# Remodelling a minibinder against a HicA family toxin

One arginine, on a helix of the target, held a conspicuous place in the modelled binding site, with acidic side chains converging on it from both of the binder's contacting helices. The target was a type II toxin-antitoxin system HicA family toxin from Agaricomycetes, and the binder a 72-residue miniprotein. All structures and outcomes here were computed, not measured in a laboratory.

Target sequence: MSAMSTLFTRAKTYMQELLNTSEDVPKKDLSPMKWGDFLKVMQEMGFEYDPSTAGSSVRFDPPGDRDHPITLHKPHPDPTLSPVMLRQIAKRLKRTYGWSEEDFYRRLS

Starting binder sequence: MSPAQKALIKELQDDIAELERALPEFKAALTALLNGPNSAGNRKKIRTYEGSIDLVQHEIPTVKAELARARQ

That arginine, target R95, formed salt bridges with binder E11 and D15 in helix 1 and E66 in helix 2. It belonged to a basic helical face that also displayed R87, K91 and R92, beside Q88 and the hydrophobic V84 and M85. Binder helix 2 continued past target H73, on a strand, to the loop spanning K74 to S82. Every round changed the binder alone and was compared with the baseline, the best design up to that point.

## Round 1: E18S+H58Y+T62L+E66Y

With E18S+H58Y+T62L+E66Y, the design ranked far worse, and no reliable complex emerged. Binder E18 had paired with target R87, hydrogen-bonded to Q88 and rested against V84, while binder E66 had paired with target R95. Removing both carboxylates plausibly cost attraction to the basic face, although the larger side chains at 58 and 62 may have contributed.

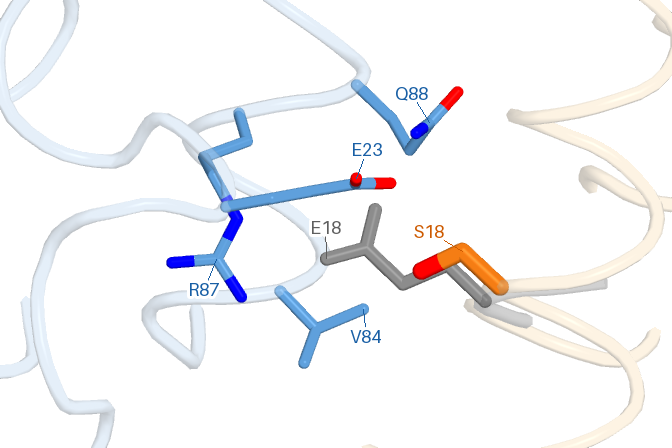
E18S beside target V84, R87 and Q88, with the old side chain in gray, the new one in orange and target residues in blue. Here and below, any dashes link polar atoms that lie close in one sampled model; the description keeps to bonds found in a majority of the models.

## Round 2: E18G+H58Q+E59T+V63S

E18G+H58Q+E59T+V63S was predicted to impair binding severely, leaving the binder's placement uncertain. Glycine removed the side chain at 18 and tends to destabilize helices. Threonine at 59 could not reproduce the glutamate's salt bridge to target R92, and the histidine that had lain against target H73 was also gone. No single cause could be separated.

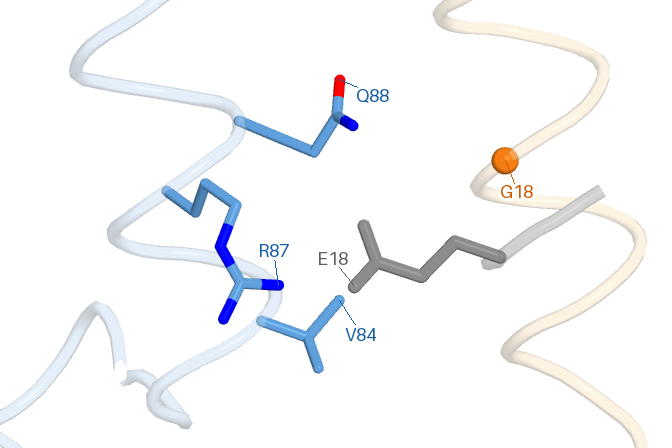
E18G near target V84, R87 and Q88.

## Round 3: A32R

A32R left the ranking essentially unchanged, and the baseline stood. Neither alanine nor arginine at this helix 1 position made lasting contact with the target, which probably explains the tolerance.

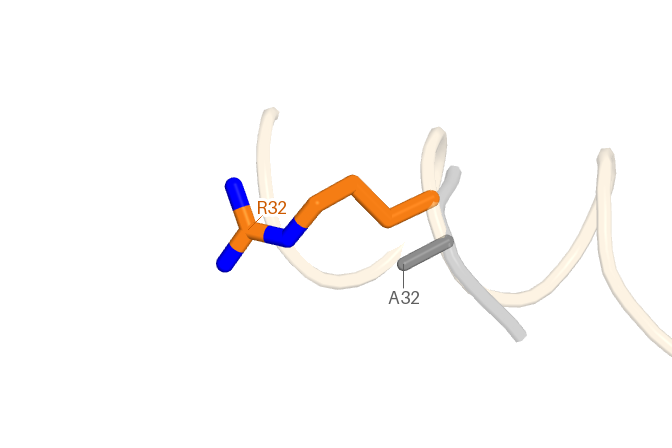
A32R, with no target residue close enough to be drawn.

## Round 4: E18A+R47K

Predicted binding was weaker with E18A+R47K. Lysine at 47 lay against target P77 as arginine had, and binder H58 gained a hydrogen bond to target H73. Alanine at 18, however, lost the glutamate's contacts with target V84, R87 and Q88. That loss was the likelier cause, since a methyl group offers neither reach nor charge.

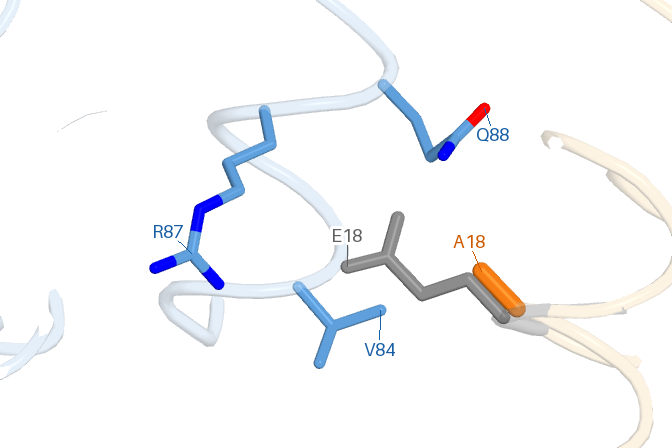
E18A near target V84, R87 and Q88.

## Round 5: T48E

T48E ranked about level with the baseline and was not kept. The helix 2 threonine had hydrogen-bonded to target D78 and touched T80, whereas glutamate pressed a like charge against D78. A new hydrogen bond between binder H58 and target H73 may have offset this unfavorable pairing.

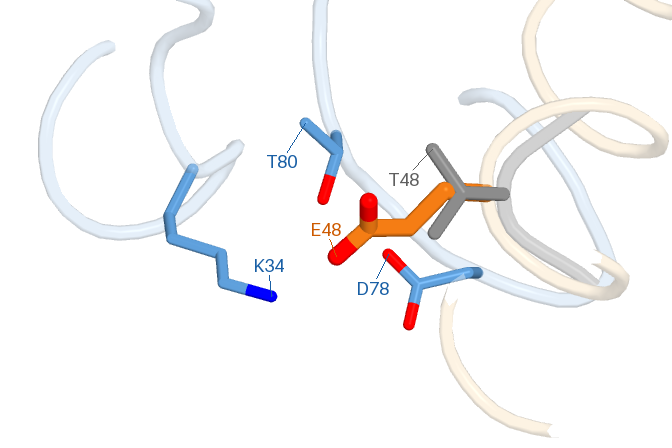
T48E among target K34, D78 and T80.

## Round 6: L8Q+E11L+D15G+E59D

The variant L8Q+E11L+D15G+E59D ranked far worse and had no dependable binding pose. It removed the helix 1 carboxylates that had engaged target R95, one of which also reached K91, and shortened the acid facing target R92. Lost charge pairing, perhaps compounded by a glycine within the helix, was a reasonable explanation.

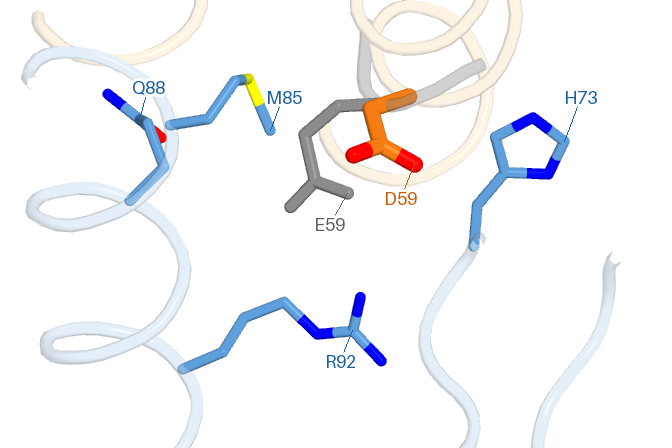
E59D, laid onto the earlier design's pose, near target H73, M85, Q88 and R92.

## Round 7: L12I+L19E+G51A+E66K

Predicted binding was much weaker for L12I+L19E+G51A+E66K, whose complex could not be modelled with confidence. Binder L12 and L19 had packed against target R95 and Q88, respectively, and G51 had skirted the target loop. L19E put a charge at a packing position, while E66K turned a partner of target R95 into a like charge. Either could have been disruptive.

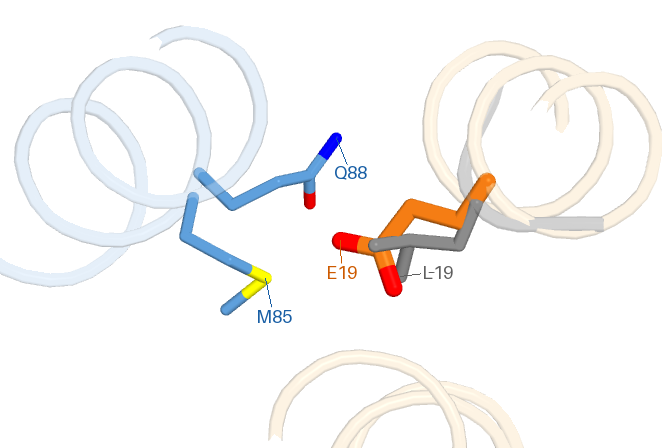
L19E, laid onto the earlier design's pose, beside target M85 and Q88.

## Round 8: L8V+D15S+E50R+E59D

L8V+D15S+E50R+E59D made no appreciable difference to the ranking, so the starting design remained the baseline. Serine at 15 exchanged salt bridges with target K91 and R95 for a hydrogen bond to Q88, and binder E18 picked up K91. Aspartate at 59 lost target R92 and only grazed M85. Valine at 8 made no lasting contact, and arginine at 50 still met target P77.

The salt bridges from 15 and 59 were therefore dispensable in this combination, suggesting that E59D alone did not explain round 6.

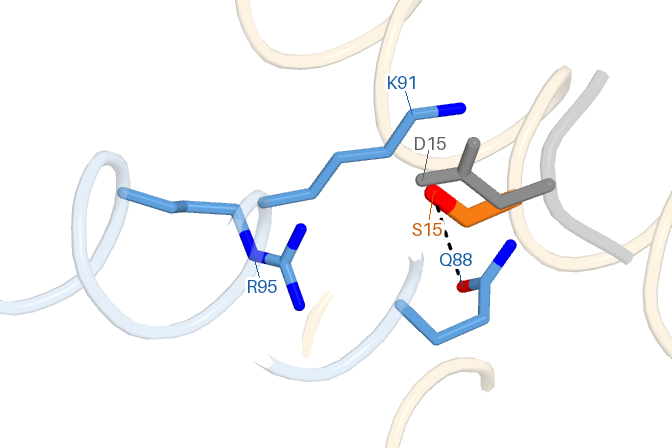
D15S beside target Q88, K91 and R95.

## Round 9: E11R+E18K+F26M+E59R

E11R+E18K+F26M+E59R ranked far below the baseline, without a credible pose. Glutamates that had paired with target R95, R87 and R92 all became basic, making electrostatic repulsion the natural inference. Any effect of replacing the phenylalanine against target V84 was obscured.

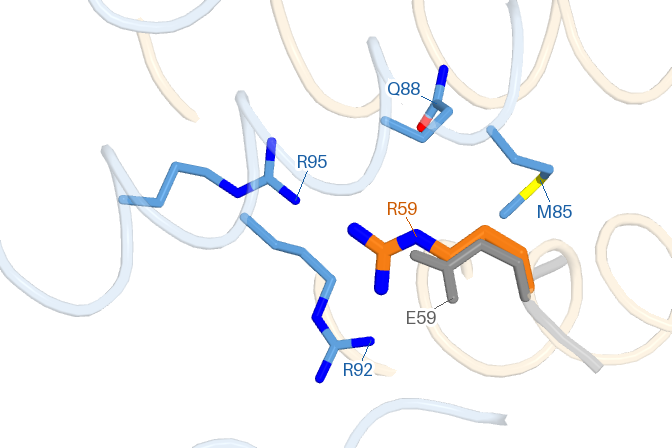
E59R, laid onto the earlier design's pose, near target M85, Q88, R92 and R95.

## Round 10: S52W

S52W was predicted to improve binding and became the baseline. The helix 2 serine had only brushed target S82. Tryptophan packed against target P32, T80 and S82 and hydrogen-bonded to the T80 backbone, its broad ring and NH donor apparently suiting a surface that serine had left uncovered.

Elsewhere, binder F26 reached target S82 and binder K44 paired with target D78, while binder E50 and D54 lost target P77 and H73, respectively. Because the change came alone, the net gain could be assigned to it.

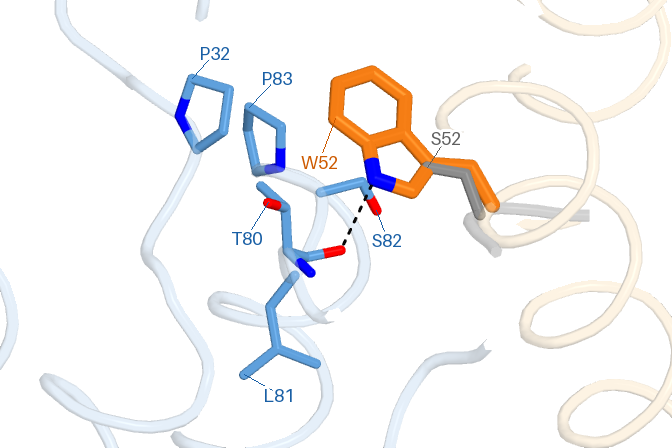
S52W among target P32, T80, L81, S82 and P83.

## Round 11: L19D+W52Q

Against the new baseline, L19D+W52Q ranked far worse and yielded no trustworthy complex. Glutamine gave up the ring that had covered the target loop, and aspartate replaced the leucine against target Q88. Since even serine at 52 had supported a pose, the charge at 19 probably added to the damage.

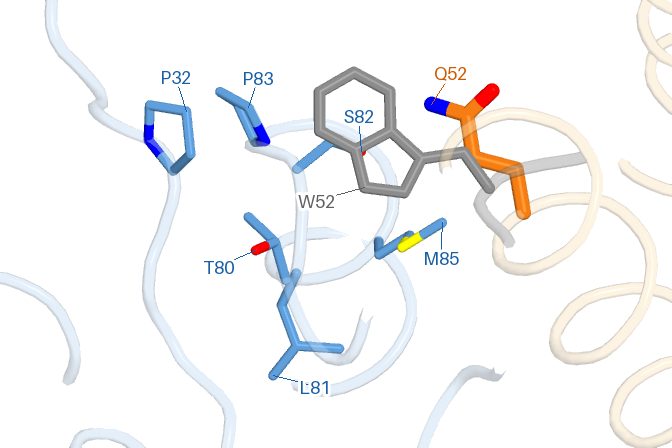
W52Q near target P32, T80, S82 and P83.

## Round 12: L19T+V56L

L19T+V56L was predicted to weaken binding greatly. Threonine at 19 made only glancing contact with target V84 and Q88, and binder F26 lost V84. Leucine at 56 packed more fully against target M85 than valine had, and binder E50 and D54 regained their earlier contacts, yet these gains did not compensate. The result was consistent with a need for leucine at 19, though V56L might also have shifted the helices.

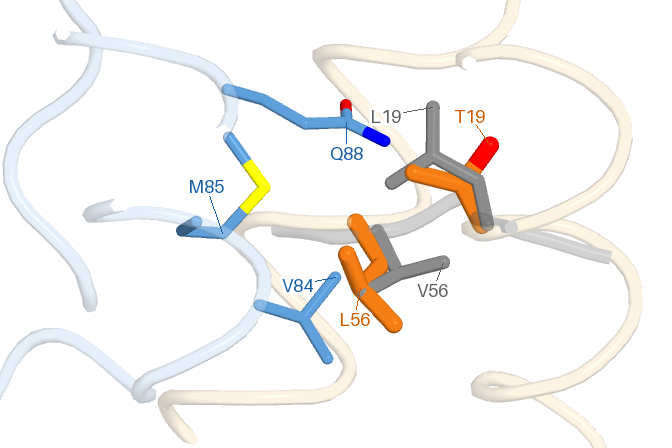
L19T+V56L beside target V84, M85 and Q88.

## Round 13: D15N+G51T

D15N+G51T ranked better, and both changes were carried forward. Glycine at 51 had scarcely reached the target loop, whereas threonine packed against target P75, H76 and D78 and hydrogen-bonded to the backbone of H76 and D78. A small hydroxyl-bearing side chain seemed well matched to these exposed backbone groups.

Asparagine at 15 gave up the aspartate's salt bridges but retained target Q88 and hydrogen-bonded to K91, which also paired with binder E18. Binder R47 and L55 lost contact with target P77 and H73, respectively. The new loop contacts offered the likelier explanation for the gain, but neither change was tested alone.

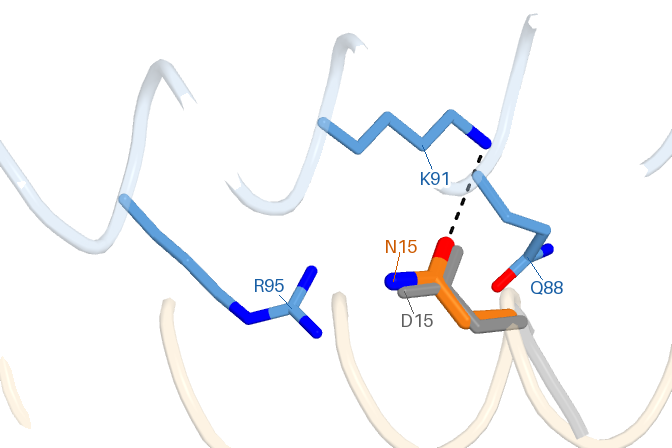
D15N beside target Q88, K91 and R95.

## Round 14: E11F+L12M+V63I+E66V

A large fall in ranking followed E11F+L12M+V63I+E66V, and the binding pose became uncertain. With 15 already neutral, replacing E11 and E66 removed the remaining acidic partners of target R95. Hydrophobic side chains apparently could not substitute for them, although the milder changes at 12, against target R95, and 63, near target Q88, were not excluded as causes.

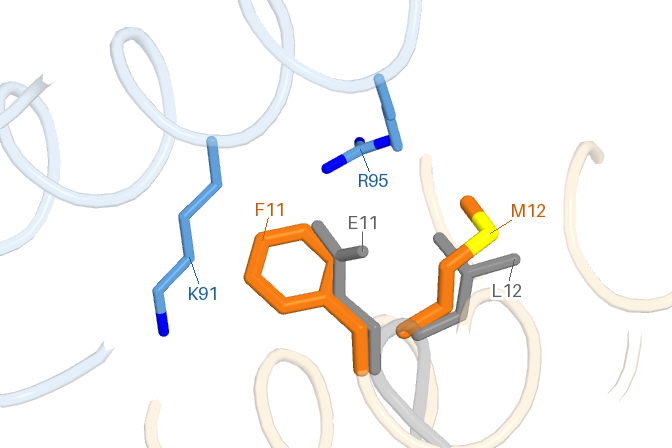
E11F+L12M, laid onto the earlier design's pose, near target K91 and R95.

## Round 15: P24K+F26Y+N42D+T62V

Predicted binding was stronger with P24K+F26Y+N42D+T62V, which became the baseline. Tyrosine at 26 no longer packed against target V84, but stayed against S82 and added a hydrogen bond to it. Valine at 62 packed against target R92, which threonine had only grazed. Positions 24 and 42 made no lasting target contact before or after, though removing a proline may have steadied helix 1.

Binder D54 and L55 regained target H73, and L55 also reached L81, while binder N15, E18 and T48 each lost some contact. The credit could not be divided among the changes.

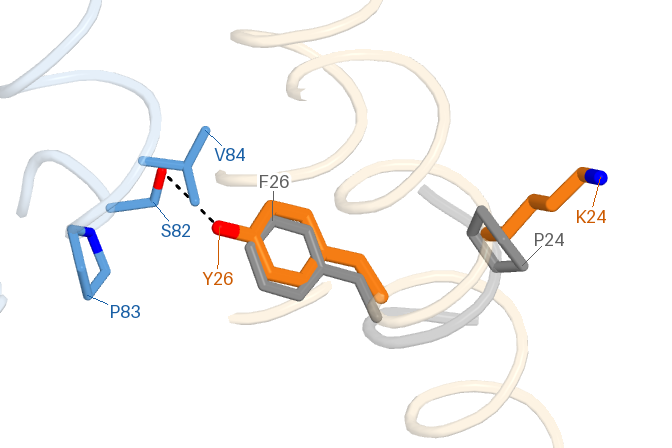
F26Y and P24K, shown with target S82, P83 and V84.

## Round 16: T51F+E59V

T51F+E59V ranked far worse, with no convincing placement of the binder. Phenylalanine lacked the hydroxyl suited to the backbone of target H76 and D78, and was probably too bulky for that space. Valine at 59 also removed the salt bridge to target R92, but the tolerated loss of that bridge in round 8 made position 51 the stronger suspect.

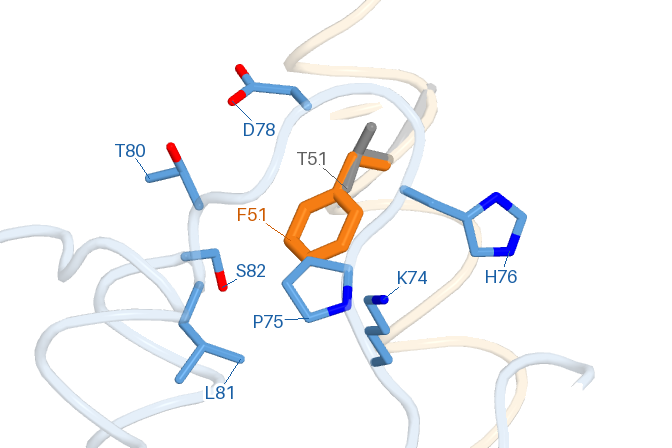
T51F, laid onto the earlier design's pose, against target P75, H76, D78 and T80.

## Round 17: E50K

E50K had no discernible effect on predicted binding and was not retained. In this baseline, neither glutamate nor lysine at 50 contacted the target consistently, so the charge reversal presumably went unfelt at the interface.

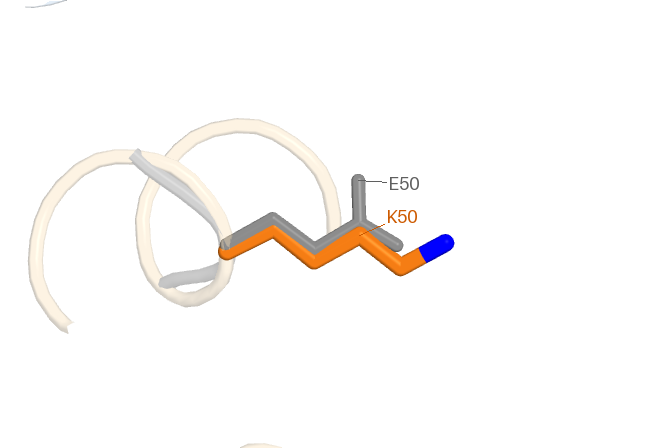
E50K, with no target residue near enough to be drawn.

## The resulting design and the target's preferences

The best design was that of round 15, carrying D15N+P24K+F26Y+N42D+G51T+S52W+T62V. It ranked far better than the starting design, and its interface was predicted with confidence.

Final binder sequence: MSPAQKALIKELQDNIAELERALKEYKAALTALLNGPNSAGDRKKIRTYETWIDLVQHEIPVVKAELARARQ

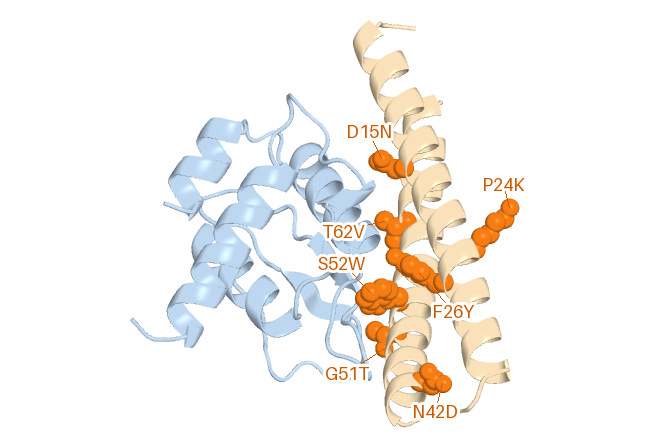
The final complex, with the target in pale blue, the binder in pale orange and side chains that differ from the start as orange spheres.

Along the target's basic helix, the predictions favored binder glutamates at 11 and 66 for R95, at 18 for R87 and Q88, and, less strictly, at 59 for R92. Position 15 accepted a neutral polar side chain. Hydrophobic support came from binder L12 against target R95, L19 against Q88, V62 against R92, and L55 against H73, P75, L81 and M85.

At the target loop, the predictions favored side chains that both packed and hydrogen-bonded: tryptophan at 52 for P32, S82 and the T80 backbone, threonine at 51 for the H76 and D78 backbone, and tyrosine at 26 for S82. Only the tryptophan's benefit was isolated, and binder positions 32, 48 and 50 tolerated the charged replacements tried.

The models argued against removing several acids at once, presenting positive charge to the basic helix, replacing E18, making 19 polar or charged, and placing a bulky ring at 51. Because these warnings came from combined changes, each remained an inference about predicted binding.